Nanobody variants against a type IV restriction endonuclease Mrr domain-containing protein

Target, restriction endonuclease type IV Mrr domain-containing protein: MTGYEFEHFLKTLFGKMGYRVEHTKLSGDQGADLIISKLGEKIVVQAKRQSAKINNKAIQQAVAAVKHYGADRGMVVTNSQFTRSAVELANSNNIELLNRSELQKLIGKYF

Starting nanobody, numbered sequentially along the chain: QVQLVESGGGLVQPGGSLRLSCVASGFIFGDIVVNWFRQAPGKEREFVAGVLLFLDMTYYADSVKGRFTVSRDDAKNTVYLQMNSLKPEDTGVYYCKRHPLSDDSDLWGQGTQVTVSS

Predicted starting complex, target first:
């Protein structure tokens, strides 16, 4: 239904994966923003629930979020796919991507 | 009283089909995960297939992809596992498990036996 459900699901998932999970005090306008941490590494997570592929704009937002929150790296998670250009931009900016198929594997492993 | 009840198991020949049901009582499926697991005698319980309900997103173990399908009937508060092209390796007790997106504990059904044998 909303980004709230997807964010809550991701909080649960990352918790099961062993991360400490925090909601950001400055939530994104349209998405769920989480900060996850494990073994001293801090990661900003942007959640993108949509049917269309995720483009470069989402990656640029994640890069900005990494700077804003002082994180070590960023992550974009979607129930959809990423465009080729989004994948390339993420690779050059140390942004981890989790697409639909990777999310499906994680659910099967941790739930 | 919250419960999950599996049904639809039985004895079937290799190549046959069965449809398992997982019916919830005392709660309604919604924004939760429902997974199917199976356990063969002397082996550990293994993931088979599942669904994240609020996204209607299904997912499958590699060993069952293309043969098994998860579906649901919200009016009956039921999740199904359609098992086609069954093999002897599919033999075991099949469990459904639900995990709410809250901090509550997982809930398991009692299991239903599936035996694939000539």
């Amino acid at each position: 239904m909303t980004g709230y459900e997807f964010e809550h699901f991701l909080k649960t998932l990352f918790g099961k994966m062993g991360y400490r999970v925090e909601h950001t005090k400055l939530s994104g306008d349209q998405g769920a923003d989480l900060i996850i941490s494990k073994l001293g590494e801090k990661i900003v997570v942007q959640a993108k629930r949509q049917s269309a592929k995720i483009n470069n704009k989402a990656i640029q937002q994640a890069v900005a979020a990494v700077k804003h929150y002082g994180a070590d790296r960023g992550m974009v998670v979607t129930n959809s796919q990423f465009t080729r250009s989004a994948v390339e931009l993420a690779n050059s900016n140390n942004i981890e991507l989790l697409n639909r198929s990777e999310l499906q594997k994680l659910i099967g492993k941790y739930f | 009283q919250v419960q999950l009840v599996e049904s639809g198991g039985g004895l079937v020949q290799p190549g046959g089909s069965l449809r398992l049901s997982c019916v919830a009582s005392g709660f309604i499926f919604g924004d939760i995960v429902v997974n199917w697991f199976r356990q063969a005698p002397g082996k550990e319980r293994e993931f088979v297939a599942g669904v994240l309900l609020f996204l209607d997103m299904t997912y499958y173990a590699d060993s069952v992809k293309g043969r098994f399908t998860v579906s649901r009937d919200d009016a009956k508060n039921t999740v199904y596992l359609q098992m086609n092209s069954l093999k002897p390796e599919d033999t075991g007790v099949y469990y459904c498990k639900r995990h709410p997106l809250s901090d509550d504990s997982d809930l398991w059904g009692q299991g239903t036996q599936v035996t694939v044998s000539s």

All structures and outcomes below are computed predictions that have not been checked by experiment.

1. For V33I with P100D, predicted affinity is about level, so the parent sequence stays. In CDR1, Val33 rests against target Ile107 and Phe111, and the larger isoleucine also reaches Phe9. CDR3 position 100 makes no stable contact as either residue. Nearby, binder Leu101 gains target Thr12, while target Lys16 trades its contacts with binder His99 for a salt bridge to Asp104.

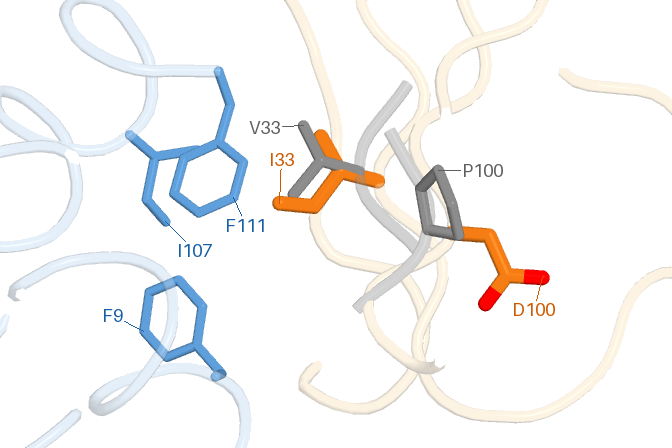
V33I and P100D, with old side chains gray, new ones orange, and target Phe9, Ile107 and Phe111 blue. Each close-up shows one of several predicted models, with close polar atoms joined by dashes; the discussion ignores those that don't recur across predictions.

2. Of the parent sequence and the F54E, L55Y, D56Y variant, the better predicted binder is the parent, by far. Its CDR2 residues Phe54 and Leu55 together cover target Glu5, Phe6, Phe9, Arg49 and Asn79, while binder Asp56 grazes target Arg100. The variant cannot be placed reliably. Burying a carboxylate against aromatic rings may contribute.

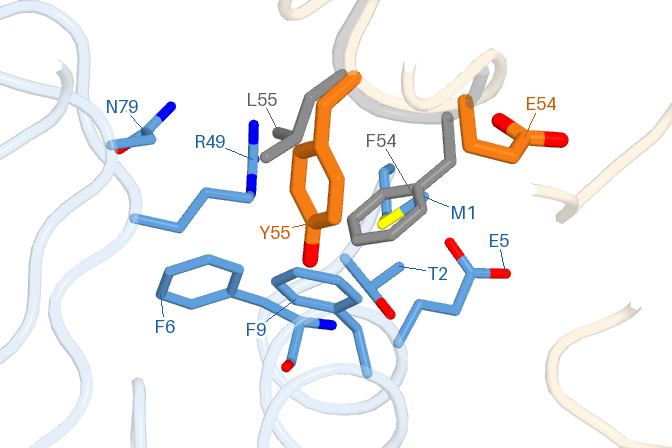
F54E and L55Y with target Glu5, Phe6, Phe9, Arg49 and Asn79.

3. If V33I and F54P are engineered into this binder, it is expected to be a much looser partner. Binder Ile33 again reaches target Phe9, but Pro54 contacts only target Met1, giving up phenylalanine's packing and its backbone hydrogen bond to target Arg49. Binder Leu55 also leaves target Asn79. Proline probably distorts the loop and uncovers the aromatic patch.

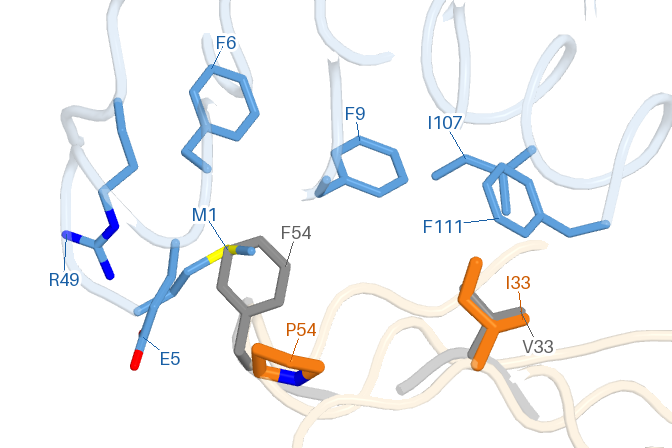
F54P and V33I with target Met1, Phe6, Phe9, Arg49 and Ile107.

4. The takeaway for N35F with F54Q is that predicted binding deteriorates sharply. In the parent sequence, Asn35 hydrogen-bonds to the backbone of target Phe111, which a phenylalanine side chain cannot do. Glutamine also makes binder position 54 polar. Either could matter, but the variant has no dependable pose to inspect.

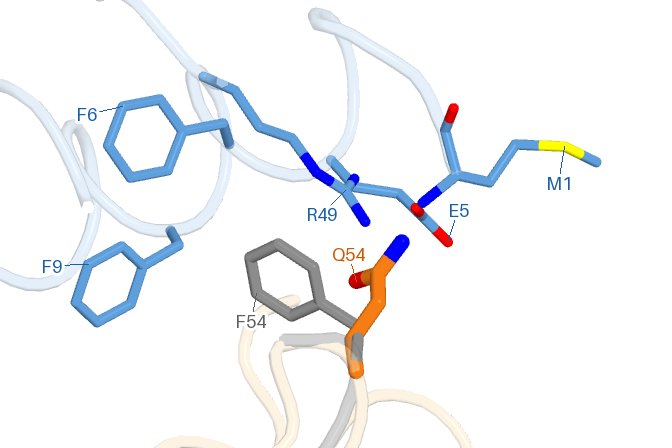
F54Q, overlaid on the parent's pose, with target Glu5, Phe6, Phe9 and Arg49.

5. Modeling suggests that, with L55I and D106N, the binder loses much of its affinity. Binder Leu55 fits against target Phe6, Arg49 and Asn79, whereas Asp106 in CDR3 only brushes target Lys16. Isoleucine branches closer to the backbone and may fit poorly, though the variant's uncertain placement leaves the cause open.

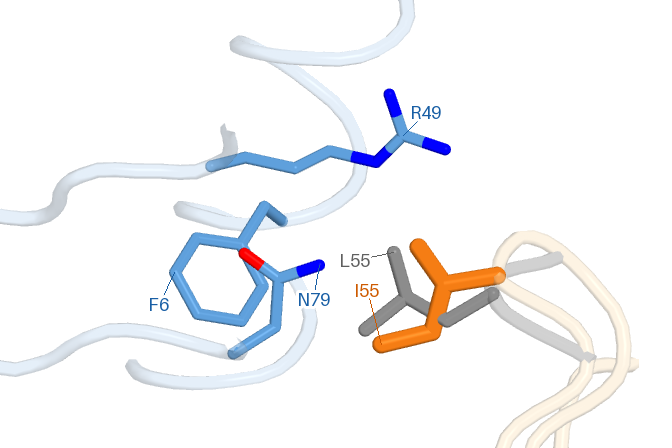
L55I with target Phe6, Arg49 and Asn79.

6. For L52I, F54N, L101R and S102D, predicted affinity is far down. Binder Leu52, Phe54 and Leu101 all lie against target Phe9 in the parent sequence, and Ser102 skims target His8. No reliable complex emerges, plausibly because asparagine and arginine strip hydrophobic cover from target Phe9.

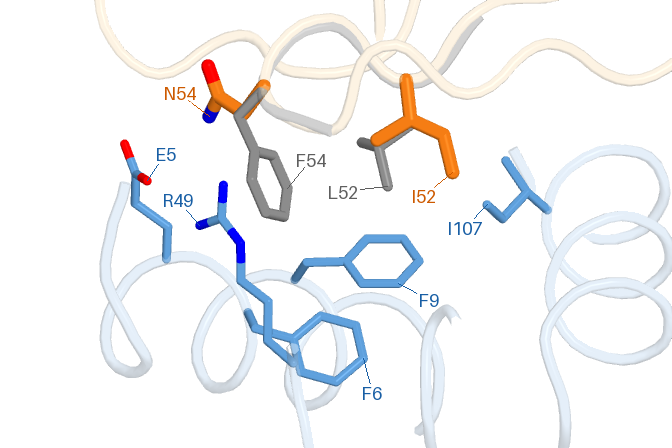
F54N and L52I, overlaid on the parent's pose, with target Phe6, Phe9, Arg49 and Ile107.

7. Between the parent sequence and the F29S, G30S, D104N variant, the better predicted binder is the variant, which becomes the new parent. None of these CDR1 and CDR3 positions holds a lasting target contact before or after, so the contacts do not explain the gain.

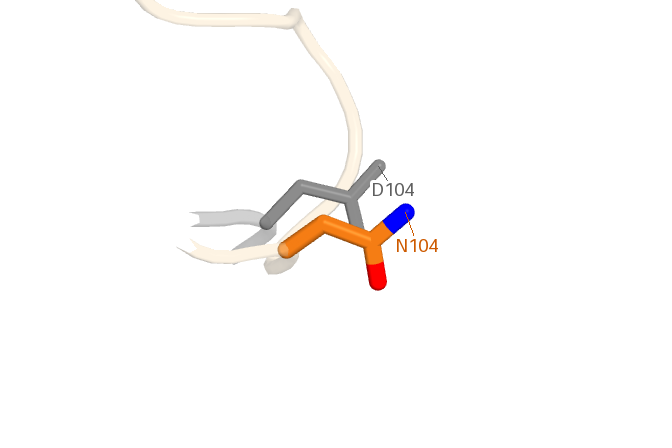
D104N, with no target residue near enough to draw.

8. If D31L, F54M, H99F and P100D are introduced, the binder is expected to be a tighter partner, and all four carry forward. Binder Leu31 now leans on target Glu5, which also gains a hydrogen bond from binder Ser30. Met54, still hydrophobic, keeps target Glu5 and Phe9, drops Phe6, and hydrogen-bonds through its backbone to Arg49. Binder Phe99 retains histidine's packing against target Thr12, Lys16 and Phe111 without the hydrogen bond to Lys16, and Asp100 makes no stable contact. Binder Leu101 shifts its packing from target His8 to Phe9 and Thr12, while binder Ile32 and Val33 lose target Phe9 and Ile107, respectively. No single mutation can be credited.

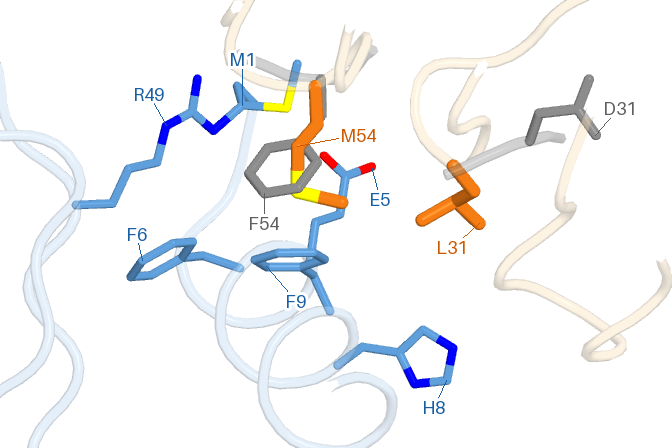
F54M and D31L with target Glu5, Phe6, Phe9 and Arg49.

9. The takeaway for L31M, V33I and L55D is that predicted binding holds roughly steady, and the parent sequence is kept. Binder Asp55 exchanges leucine's packing for a salt bridge to target Arg49 and a hydrogen bond to Asn79. Binder Met31 adds target His8, and Ile33 adds target Phe9 and Ile107. These gains may offset the lost packing.

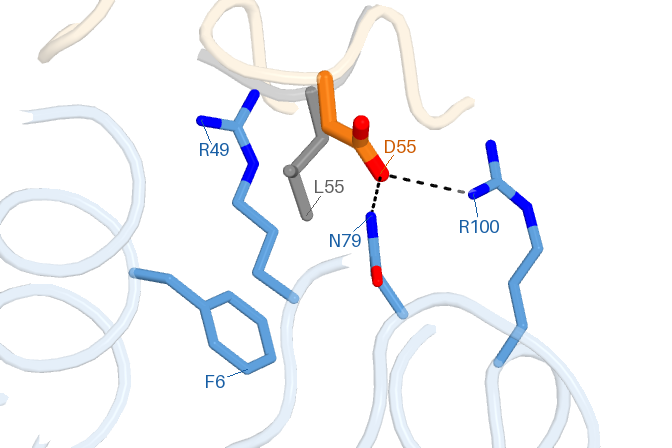
L55D with target Phe6, Arg49, Asn79 and Arg100.

10. Modeling suggests that L55R with F99Y costs the binder a great deal of affinity. Binder Tyr99 keeps phenylalanine's contacts, but Arg55 holds none of leucine's, and neighboring Leu52, Met54 and Met57 lose contacts too. Repulsion from target Arg49 could be unsettling CDR2.

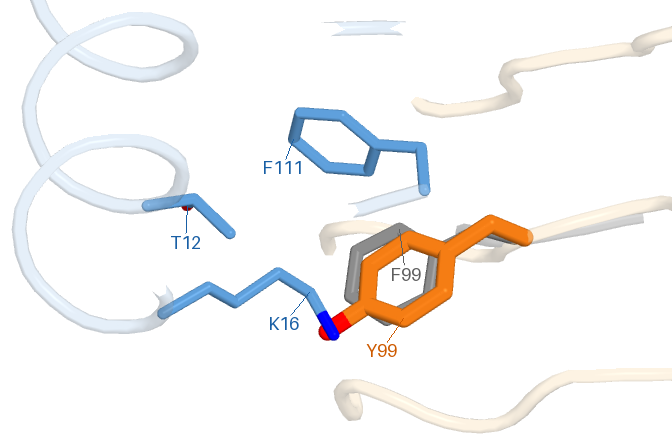
F99Y with target Thr12, Lys16 and Phe111.

11. For L31R, L52W and Y59T, predicted affinity is steeply down. In the parent sequence, Leu31 meets target Glu5, Leu52 sits on target Phe9 and Ile107, and Tyr59 lies along target helix residues Gln104, Ile107 and Gly108. Tryptophan may be too bulky and threonine too short, but there is no trustworthy pose to confirm this.

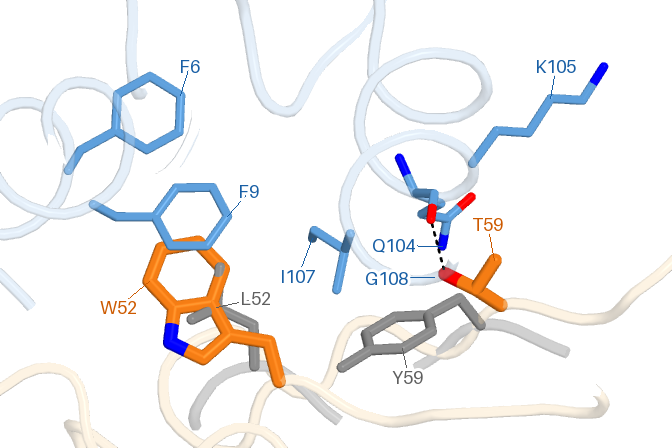
Y59T and L52W with target Phe9, Gln104, Ile107 and Gly108.

12. Of the parent sequence and the S30R, D56V variant, the parent is predicted to bind better. Binder Arg30 loses serine's hydrogen bond to target Glu5 and forms no salt bridge despite the opposite charges. Val56, like aspartate, only grazes target Arg100. Binder Met57 gains target Asn79, but Met54 loses its backbone bond to target Arg49. The lost hydrogen bonds may account for the decline.

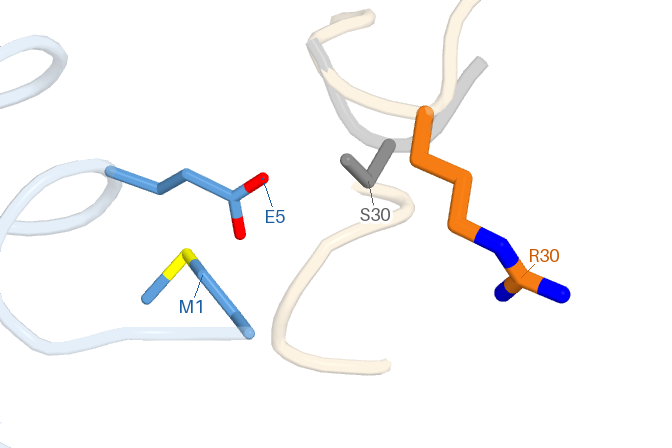
S30R with target Met1 and Glu5.

13. If V33I and L53I are built in, the binder is expected to be a tighter partner, and this variant becomes the parent sequence. Binder Val33 touches only target Phe111, whereas Ile33 spans Phe9, Ile107 and Phe111. Position 53 in CDR2 has no lasting contact either way. Fuller hydrophobic packing is a plausible cause, but earlier combinations containing V33I bring no gain, so L53I or the surrounding sequence may matter.

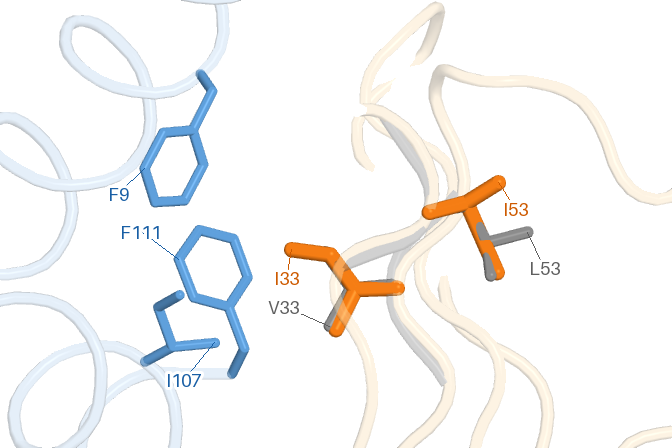
V33I and L53I with target Phe9, Ile107 and Phe111.

14. The takeaway for L31T, L55S and S102L is that computed binding deteriorates greatly. None of the new residues keeps a stable contact. Target Glu5 loses both binder Leu31 and Ser30, and the light touch of position 102 on target His8 disappears. Binder Ser55 probably offers neither leucine's bulk nor aspartate's charge to target Arg49.

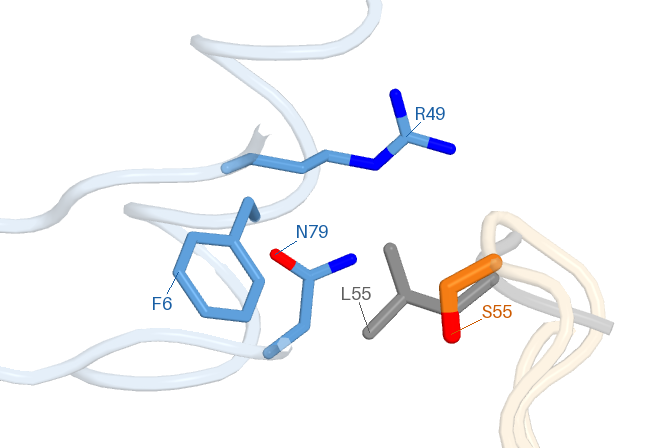
L55S with target Phe6, Arg49 and Asn79.

15. Modeling suggests that, with L31G, Y59K, L101I and S102I, affinity falls a long way. Binder Gly31 has no side chain to lay on target Glu5, and Lys59 trades target Ile107 and Gly108 for Lys105. Ile101 packs against target His8 and Phe9 but leaves Thr12 and Phe111, while Ile102 remains peripheral. New contacts from binder Asp56 and Met57 apparently cannot replace the lost packing.

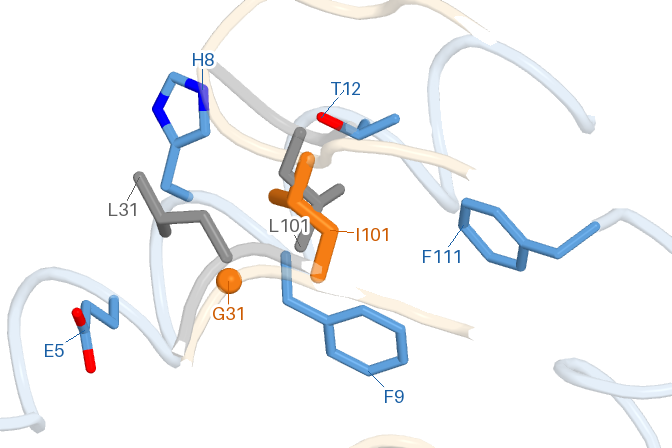
L101I and L31G with target Glu5, His8, Phe9, Thr12 and Phe111.

16. For L55I, M57Q and F99A, predicted affinity is sharply down. Binder Ile55 keeps only target Arg49, and Gln57 trades packing on target Gln104 for a hydrogen bond to the Asn79 backbone. Ala99 leaves target Thr12 and Lys16 and scarcely reaches Phe111. Binder Leu52, Met54 and Tyr59 also shed contacts, suggesting that both CDR2 and CDR3 loosen.

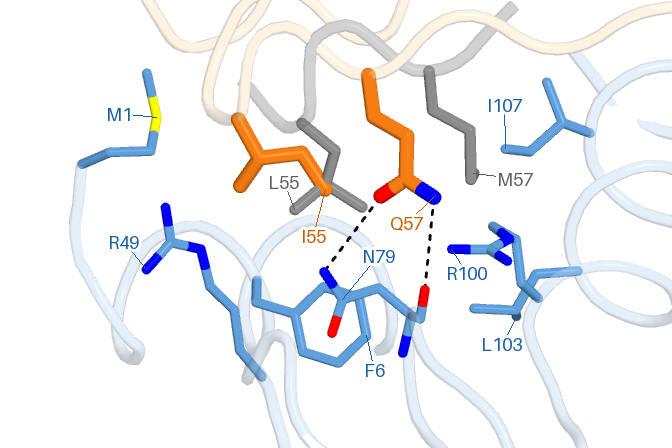
L55I and M57Q with target Phe6, Arg49, Asn79 and Arg100.

17. Between the parent sequence and the L55F, L101I variant, the better predicted binder is the parent. Binder Phe55 keeps leucine's partners and adds target Met1. Ile101 packs against target His8 but loses the backbone hydrogen bond to it, along with packing on Thr12 and Phe111. Those CDR3 losses may outweigh the added contact.

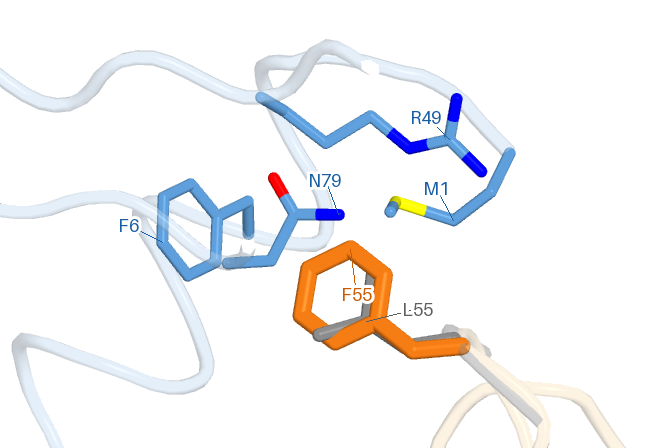
L55F with target Met1, Phe6, Arg49 and Asn79.

The best design is variant 13, which carries F29S, G30S, D31L, V33I, L53I, F54M, H99F, P100D and D104N. Its interface is confidently modeled, and it is predicted to bind far better than the starting nanobody.

Final sequence: QVQLVESGGGLVQPGGSLRLSCVASGFISSLIIVNWFRQAPGKEREFVAGVLIMLDMTYYADSVKGRFTVSRDDAKNTVYLQMNSLKPEDTGVYYCKRFDLSDNSDLWGQGTQVTVSS

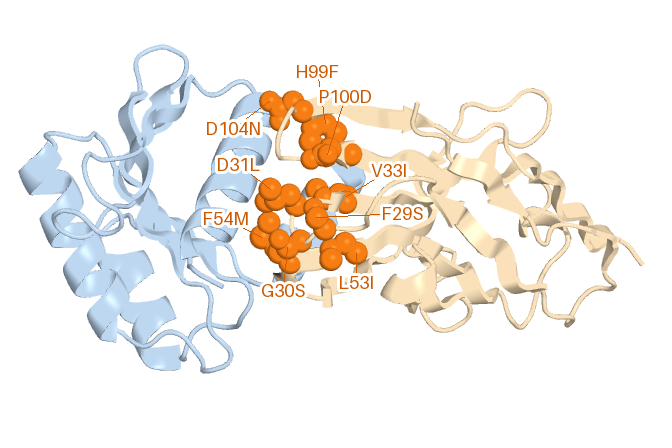
The final complex, with the target pale blue, the binder pale orange and side chains that differ from the start as orange spheres.

The predictions favor hydrophobic cover over target Phe9, Ile107 and Phe111, supplied by binder Ile33, Leu52, Met54, Phe99 and Leu101, with Met57 and Tyr59 along the target helix around Gln104. Binder position 54 suits methionine or phenylalanine. Position 55 suits leucine, although aspartate paired with target Arg49 is tolerated in one combination. Binder Ser30 and Leu31 engage target Glu5, and hydrogen bonds from binder Asn35 and the backbone at 54, 58 and 101 complete the interface.

Because every variant combines mutations, what to avoid is also an inference. In the binder, the predictions disfavor polar residues or proline at 54; arginine, serine, isoleucine or aromatics at 55; arginine at 30; small residues at 31 or 99; and replacing Leu52, Tyr59 or Leu101.